Interviewer: What surface of the target does this antibody cover?

Designer: Mostly beta strands and neighbouring loops, where tyrosines lie among acidic side chains. The target is a peptidase C-terminal archaeal/bacterial domain-containing protein from Vallitalea. All structures and outcomes here are computed predictions, not measurements.

Interviewer: The target sequence is: MKKILGLILAGSLILSQGMIANAATREYIEDENNDTRATADKYNVYESNTYVYGTVNGYDDTDYFKLVATTSGEMDIDLYFDKASSDIDIDFYVYDSSEDILTKISNCDGSDNYRTNVDENDYVYVRVDYDGGNLAEPYELCFDMD

The starting antibody Fv, numbered sequentially along each chain, is: VH: QVQLQESGPGLVKPSETLSLTCTVSGFDYTLHDIHWVRQAPGKGLEWLGVIWGSGDISYNTPFTSRLTISVDTSKNQFSLKLSSVTAADTAVYYCARSIVGYMDHWGQGTLVTVSS VL: EIVLTQSPDFQSVTPKEKVTITCRASQSVDMALHWYQQKPDQSPKLLIKHGKHLVSGIPSRFSGSGSGTDFTLTINSLEAEDAATYYCQQSYSKQSTFGQGTKLEIK

Predicted complex (target, then binder):
Amino acid sequence: MKKILGLILAGSLILSQGMIANAATREYIEDENNDTRATADKYNVYESNTYVYGTVNGYDDTDYFKLVATTSGEMDIDLYFDKASSDIDIDFYVYDSSEDILTKISNCDGSDNYRTNVDENDYVYVRVDYDGGNLAEPYELCFDMD
Amino acid sequence: QVQLQESGPGLVKPSETLSLTCTVSGFDYTLHDIHWVRQAPGKGLEWLGVIWGSGDISYNTPFTSRLTISVDTSKNQFSLKLSSVTAADTAVYYCARSIVGYMDHWGQGTLVTVSS
Amino acid sequence: EIVLTQSPDFQSVTPKEKVTITCRASQSVDMALHWYQQKPDQSPKLLIKHGKHLVSGIPSRFSGSGSGTDFTLTINSLEAEDAATYYCQQSYSKQSTFGQGTKLEIK
């Protein structure tokens, strides 16, 4: 069972203060059933940054995200976690909408990126895997359209 | 609402121990790290140490012999003790939380003056 | 110890000008470099995380760039309210460090 990370930022104020497009949003990932593409957490990807905090824990714990492009262009996907605080082993995958693997990065170093072209209303899947280490640390997934 | 608040005596005599607390609320501190940072009057920020969400502790190397960071999980309170203080330890002391390395929320700070 | 060196130490600037502040790390910190603004008698305020990501609620005139050892904070059209001291911080090491600070003043 994954926790919902209930950090709420002043997203509406961001839109009124000259930020382009959409407010940053943080969500908990609370359901073990989101460990498949069919149960993935869905987010729209805008030209402004969206930030999602998640956790993975347990040896075989997995989070899936479905990222839907709101405009045609290059989708920029970043994964951040603080590897200095623990020796956590996190794997990072991106799949296209046909479920072919676009990238796989094993044993991420805490600052990992992937960029791919995505047509408007098409999507990718992102998978974050916990594969060992001491404490499940929060990770931050950031995405935008260029 | 995320809150961190430092408290302590304000005035400490040379050679004594400076003792501060940081009381936190509004977040799960096991998912975050708590840092201590100080700033001498008119000077820059100096990182002192961190207690990781795991309970492990890291110190700034020059302070390892004088600095103790701890937590009381029953009270949501973090503590800093700095022994054998001198006038050079006069500063505003902050606690701050981090989630992925960056300190997104800071206490208001508390001034500690070391004076006879 | 990872030393962060900011440049310049001080700058007096005219409103609406572009301001560039640099932070150089003594070894690579990948993208684990963050920027803070501190106004007099206030706590530091996070501006940019992971070298380039603008924090929610921060004006879009602020931007960050760089990776590894060389990082830049840019204020594209300075406002009077941007007069402050700016710090970079690295979280790559278990021992975090701050740069020495860059003070911006309005002419």

How should heavy-chain Tyr29Asn and Ile57Val, with light-chain Met31Lys, affect complex formation?

Designer: It is predicted to be favoured, so this becomes the template, the best design so far, on which the next trial builds. Neither heavy-chain position makes steady contact before or after. In CDR-L1, methionine rests against target Ser111, while lysine grazes Asp78, Ser111 and Asn113. A positive charge may suit this acidic area, but no single change can take the credit.

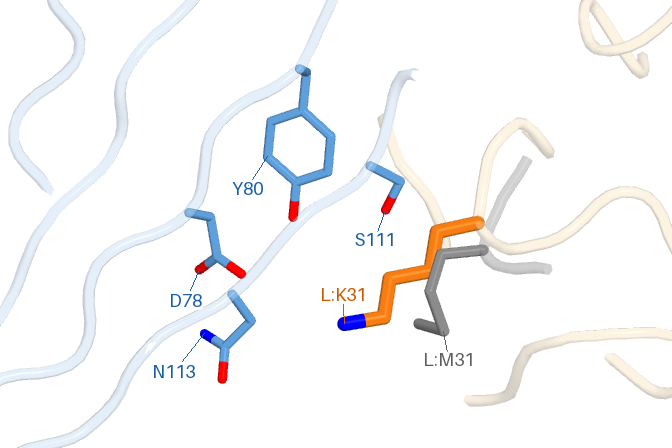
Light-chain Met31Lys near target Asp78, Tyr80, Ser111 and Asn113, with the old side chain gray, the new one orange and target residues blue. Each close-up shows one of several predicted models, with close polar atoms joined by dashes; the text counts only contacts that most of the models share.

Interviewer: Say we introduce light-chain Lys31Leu and His53Val. Gain, loss or no real difference?

Designer: A large predicted loss, so the template stays. His53, in CDR-L2, lies against target Tyr51, Tyr80 and Cys142 and hydrogen-bonds to Tyr80. Valine cannot make that bond, and leucine removes a charge, but the variant has no reliable placement from which to read new contacts.

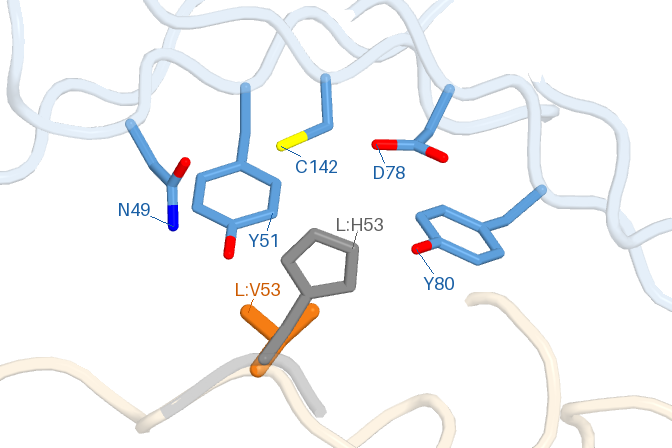
Light-chain His53Val with target Tyr51, Asp78, Tyr80 and Cys142.

Interviewer: True or false: light-chain Ser56Lys with Tyr92Lys outperforms the template.

Designer: True in the predictions, and both carry forward. At CDR-L2 position 56, serine only brushes target Thr25 and Glu27. Lysine settles against both and adds a backbone hydrogen bond with Tyr51, so its reach and charge plausibly help. Position 92, in CDR-L3, just grazes target Ala84 either way.

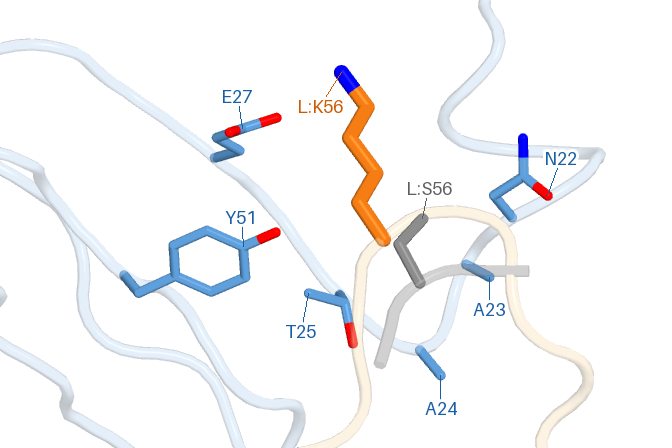
Light-chain Ser56Lys with target Thr25, Glu27 and Tyr51.

Interviewer: Heavy-chain Asp56Glu and Tyr102His: keep or toss?

Designer: Keep both; predicted binding improves. In CDR-H3, Tyr102 hydrogen-bonds to target Tyr53 and Glu140. Histidine keeps the Glu140 bond and leans on Tyr53, while heavy-chain Val100 gains contact with Glu140. Perhaps the smaller ring lets the loop sit closer. Glu56, in CDR-H2, adds only a faint touch on target Ser85.

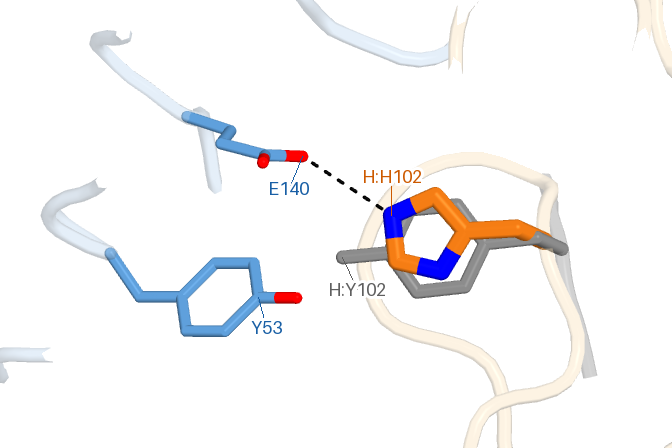
Heavy-chain Tyr102His with target Tyr53 and Glu140.

Interviewer: What consequence do heavy-chain Val100Tyr and light-chain Leu54Ile have?

Designer: Modelled binding becomes much weaker, so neither stays. Val100 fits against target Phe81, Tyr139 and Glu140. Tyrosine trades Phe81 for Tyr53 and Pro138, and the antibody shifts, possibly to accommodate the ring. Light-chain position 54 loses its backbone hydrogen bond with target Asn49, and heavy-chain Trp52 its bond to target Asp82.

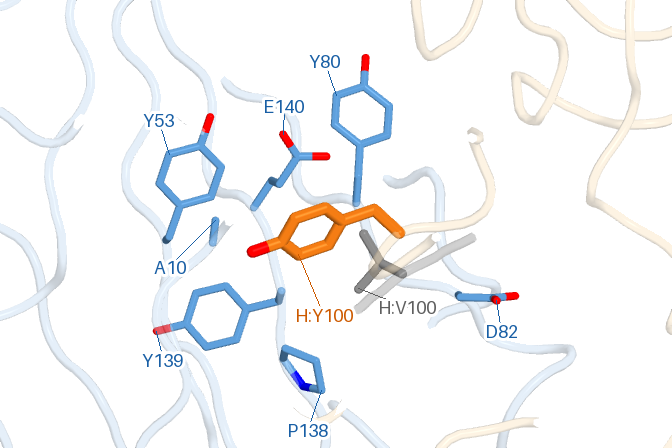
Heavy-chain Val100Tyr with target Tyr53, Pro138, Tyr139 and Glu140.

Interviewer: Does light-chain His53Lys with Val55Gln gain or lose affinity?

Designer: It loses predicted affinity, and the template stands. His53 by now hydrogen-bonds to target Asn49, Asp78 and Tyr80. Lysine replaces those bonds with a salt bridge to Asp78, while light-chain Lys31 loses its own bridge there. Charge seems a poor substitute for the ring's network. Position 55 only exchanges glancing contacts, target Thr25 and Tyr51 for Glu27.

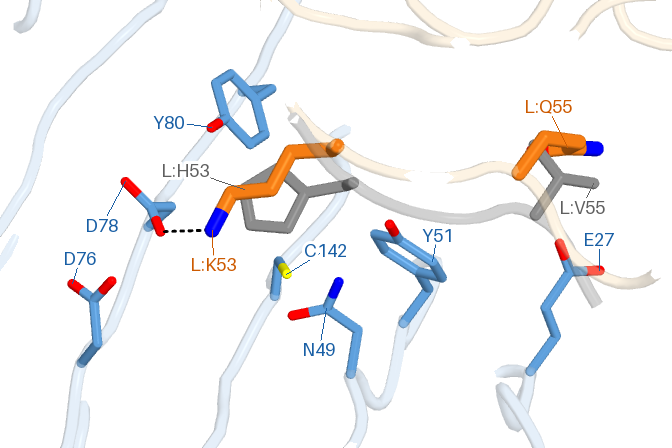
Light-chain His53Lys and Val55Gln with target Glu27, Asn49, Tyr51, Asp78 and Tyr80.

Interviewer: Predict the effect of heavy-chain Ile99Val and His102Arg on complex formation.

Designer: It is predicted to be strongly disfavoured, so both are dropped. Valine keeps target Tyr53 but no longer reaches Pro138. Arginine forms a salt bridge with target Glu140, yet heavy-chain Val100 loses contact with Tyr139 and Glu140. Close fit in CDR-H3 may matter more than an added charge pair.

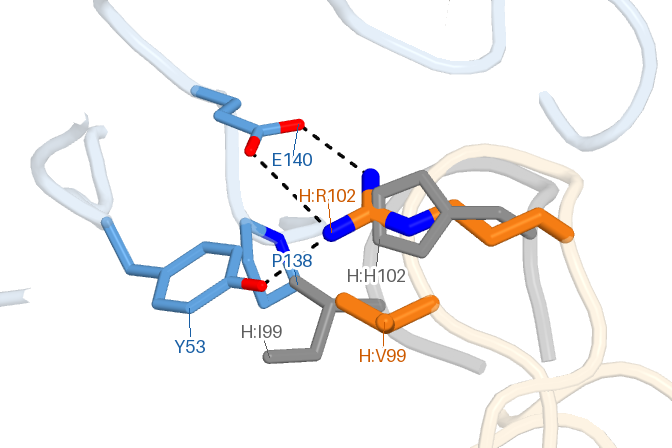
Heavy-chain His102Arg and Ile99Val with target Tyr53, Pro138 and Glu140.

Interviewer: Suppose we make two reversions, heavy-chain Glu56Asp and light-chain Lys92Tyr. Gain, loss or neither?

Designer: No real difference in predicted binding, and the template is retained. Aspartate gives up the faint touch on target Ser85, and position 92 still grazes Ala84. This suggests that their earlier partners, light-chain Ser56Lys and heavy-chain Tyr102His, account for those gains. Light-chain Lys31 loses its salt bridge here too, though new hydrogen bonds elsewhere may compensate.

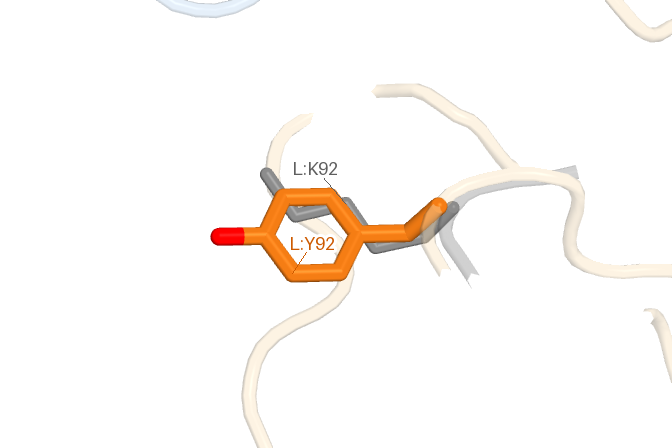
Light-chain Lys92Tyr, with no target residue near enough to draw.

Interviewer: True or false: heavy-chain Glu56Leu with light-chain Lys56Gly beats the template.

Designer: False; it is expected to underperform and is set aside. Leucine skims target Ser85 just as glutamate does. Glycine loses the contact with target Glu27 and the backbone bond with Tyr51, and light-chain Leu54 loses its bond with target Asn49. The light-chain change looks the likelier cause, perhaps by loosening the loop.

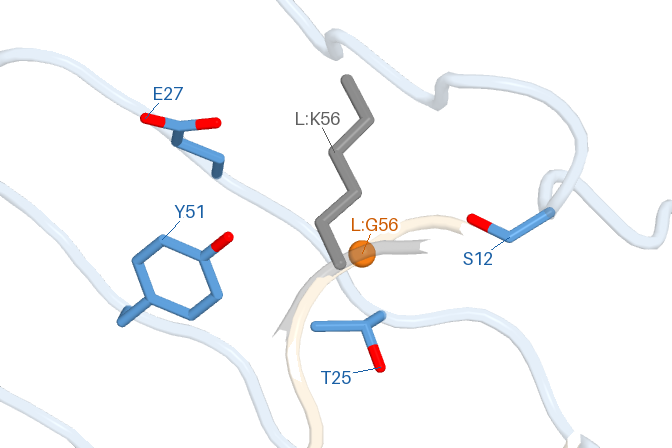
Light-chain Lys56Gly with target Thr25, Glu27 and Tyr51.

Interviewer: Heavy-chain Ile99Trp and His102Tyr, plus light-chain His53Leu: keep or toss?

Designer: Toss; computed binding worsens. Tryptophan adds contact with target Thr55 and a hydrogen bond to the Tyr139 backbone, and tyrosine still bonds to Glu140. Leucine, however, lies against target Tyr51, Tyr80 and Cys142 without histidine's hydrogen bonds. That loss may outweigh the additions, though the trial cannot separate the changes.

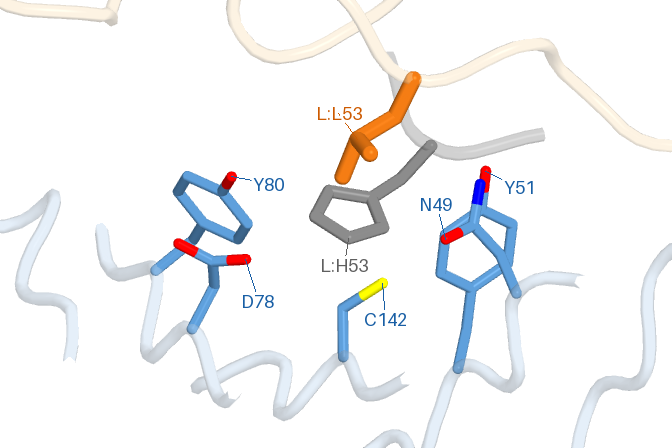
Light-chain His53Leu with target Asn49, Tyr51, Asp78, Tyr80 and Cys142.

Interviewer: What do heavy-chain Asp33Asn and light-chain His50Gly do to binding?

Designer: It is predicted to become much weaker, so neither is kept. Asparagine, in CDR-H1, removes a negative charge near target Asp82, which ought to ease repulsion. But glycine deletes a CDR-L2 ring that rests on target Tyr80 and hydrogen-bonds to Glu140. The antibody docks differently, suggesting that this histidine helps anchor it.

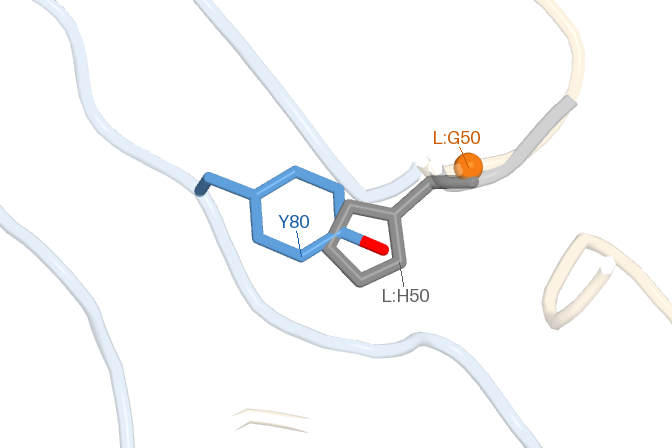
Light-chain His50Gly with target Tyr80, the old binder laid onto the new pose.

Interviewer: Is affinity gained or lost with heavy-chain Ile99Val and Val100Lys, plus light-chain Lys52Gln?

Designer: Predicted affinity falls sharply, and the template holds. No dependable pose emerges, so only the old contacts offer clues. Glutamine cannot form Lys52's salt bridges with target Asp76 and Asp78. Meanwhile position 99 shortens, and a long, charged side chain replaces the valine beside target Phe81 and Tyr139.

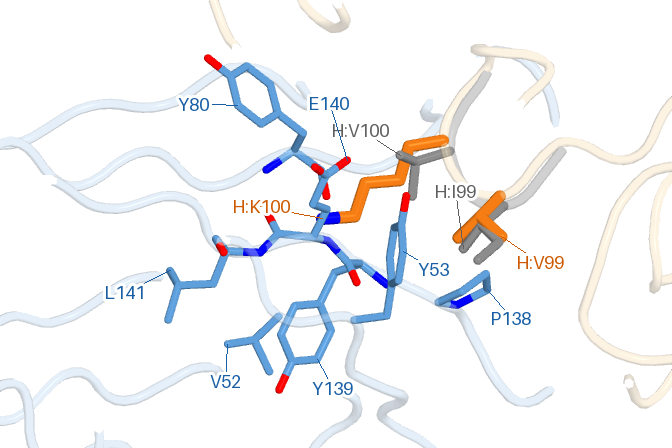
Heavy-chain Val100Lys and Ile99Val, laid onto the earlier pose, with target Tyr53, Pro138, Tyr139 and Glu140.

Interviewer: How should complex formation respond to heavy-chain Leu31Val and His102Tyr, with light-chain Lys56Ser?

Designer: It is predicted to be disfavoured, so none carries forward. In CDR-H1, leucine touches target Thr55 and Ala136, whereas valine meets Pro138. Tyrosine keeps the bond to target Glu140 without histidine's packing against Tyr53, and serine barely reaches Glu27. Those two reversions could explain the decline, leaving valine's effect uncertain.

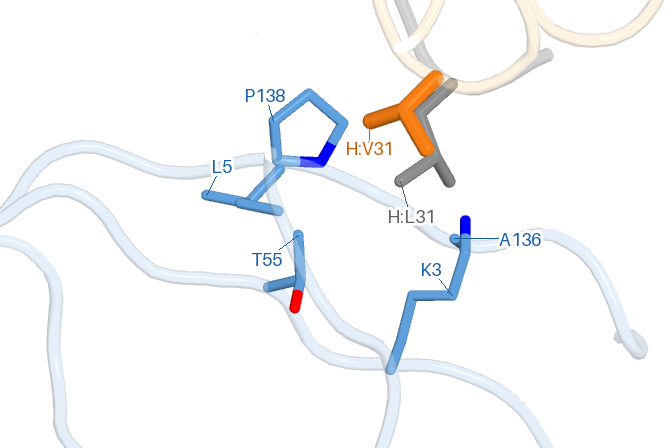
Heavy-chain Leu31Val with target Thr55, Ala136 and Pro138.

Interviewer: Say we introduce heavy-chain Ile99Tyr and Val100Leu. Gain, loss or no real difference?

Designer: A large predicted loss. Tyrosine adds target Tyr139 and a hydrogen bond to the Gly54 backbone, while leucine adds Tyr80 and Pro138. Yet heavy-chain Leu31 loses target Ala136, and heavy-chain Trp52 loses target Ser85. Extra bulk may push neighbouring loops away, though the contacts hardly explain so steep a drop.

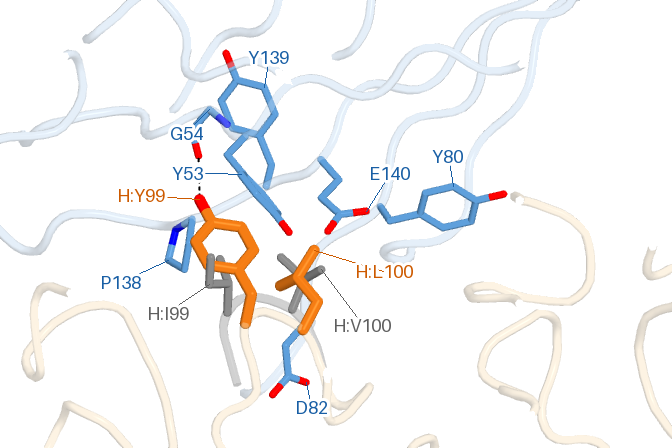
Heavy-chain Val100Leu and Ile99Tyr with target Tyr53, Gly54, Tyr80, Pro138 and Tyr139.

Interviewer: Which design comes out best?

Designer: The template from the fourth trial, predicted to bind far better than the start. It carries heavy-chain Tyr29Asn, Asp56Glu, Ile57Val and Tyr102His, and light-chain Met31Lys, Ser56Lys and Tyr92Lys.

Its sequence is: VH: QVQLQESGPGLVKPSETLSLTCTVSGFDNTLHDIHWVRQAPGKGLEWLGVIWGSGEVSYNTPFTSRLTISVDTSKNQFSLKLSSVTAADTAVYYCARSIVGHMDHWGQGTLVTVSS VL: EIVLTQSPDFQSVTPKEKVTITCRASQSVDKALHWYQQKPDQSPKLLIKHGKHLVKGIPSRFSGSGSGTDFTLTINSLEAEDAATYYCQQSKSKQSTFGQGTKLEIK

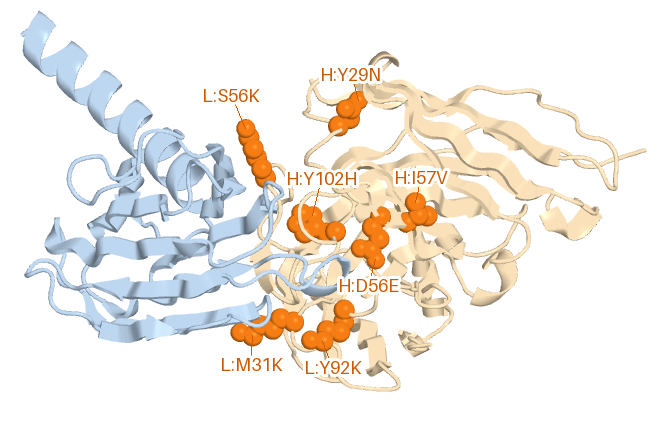
The whole final complex, target pale blue and binder pale orange, with side chains that differ from the start as orange spheres.

Interviewer: So what does this target want from a binder?

Designer: Since the changes come in groups, each preference is an inference. On the light chain, the predictions favour lysines facing acidic target residues: 31 near Asp78, 49 near Glu140, 52 near Asp76 and Asp78, and 56 near Glu27. They also favour histidines at 50 and 53, which combine hydrogen bonding with packing against target Tyr80.

On the heavy chain, they favour a compact CDR-H3, with Ile99, Val100 and His102 fitted against target Tyr53, Phe81 and Pro138 through Glu140. They argue against enlarging positions 99 and 100, shortening 99, replacing those three histidines, or putting glycine at light-chain 50 or 56. An extra contact or salt bridge appears to be worth little here if it disturbs the surrounding fit.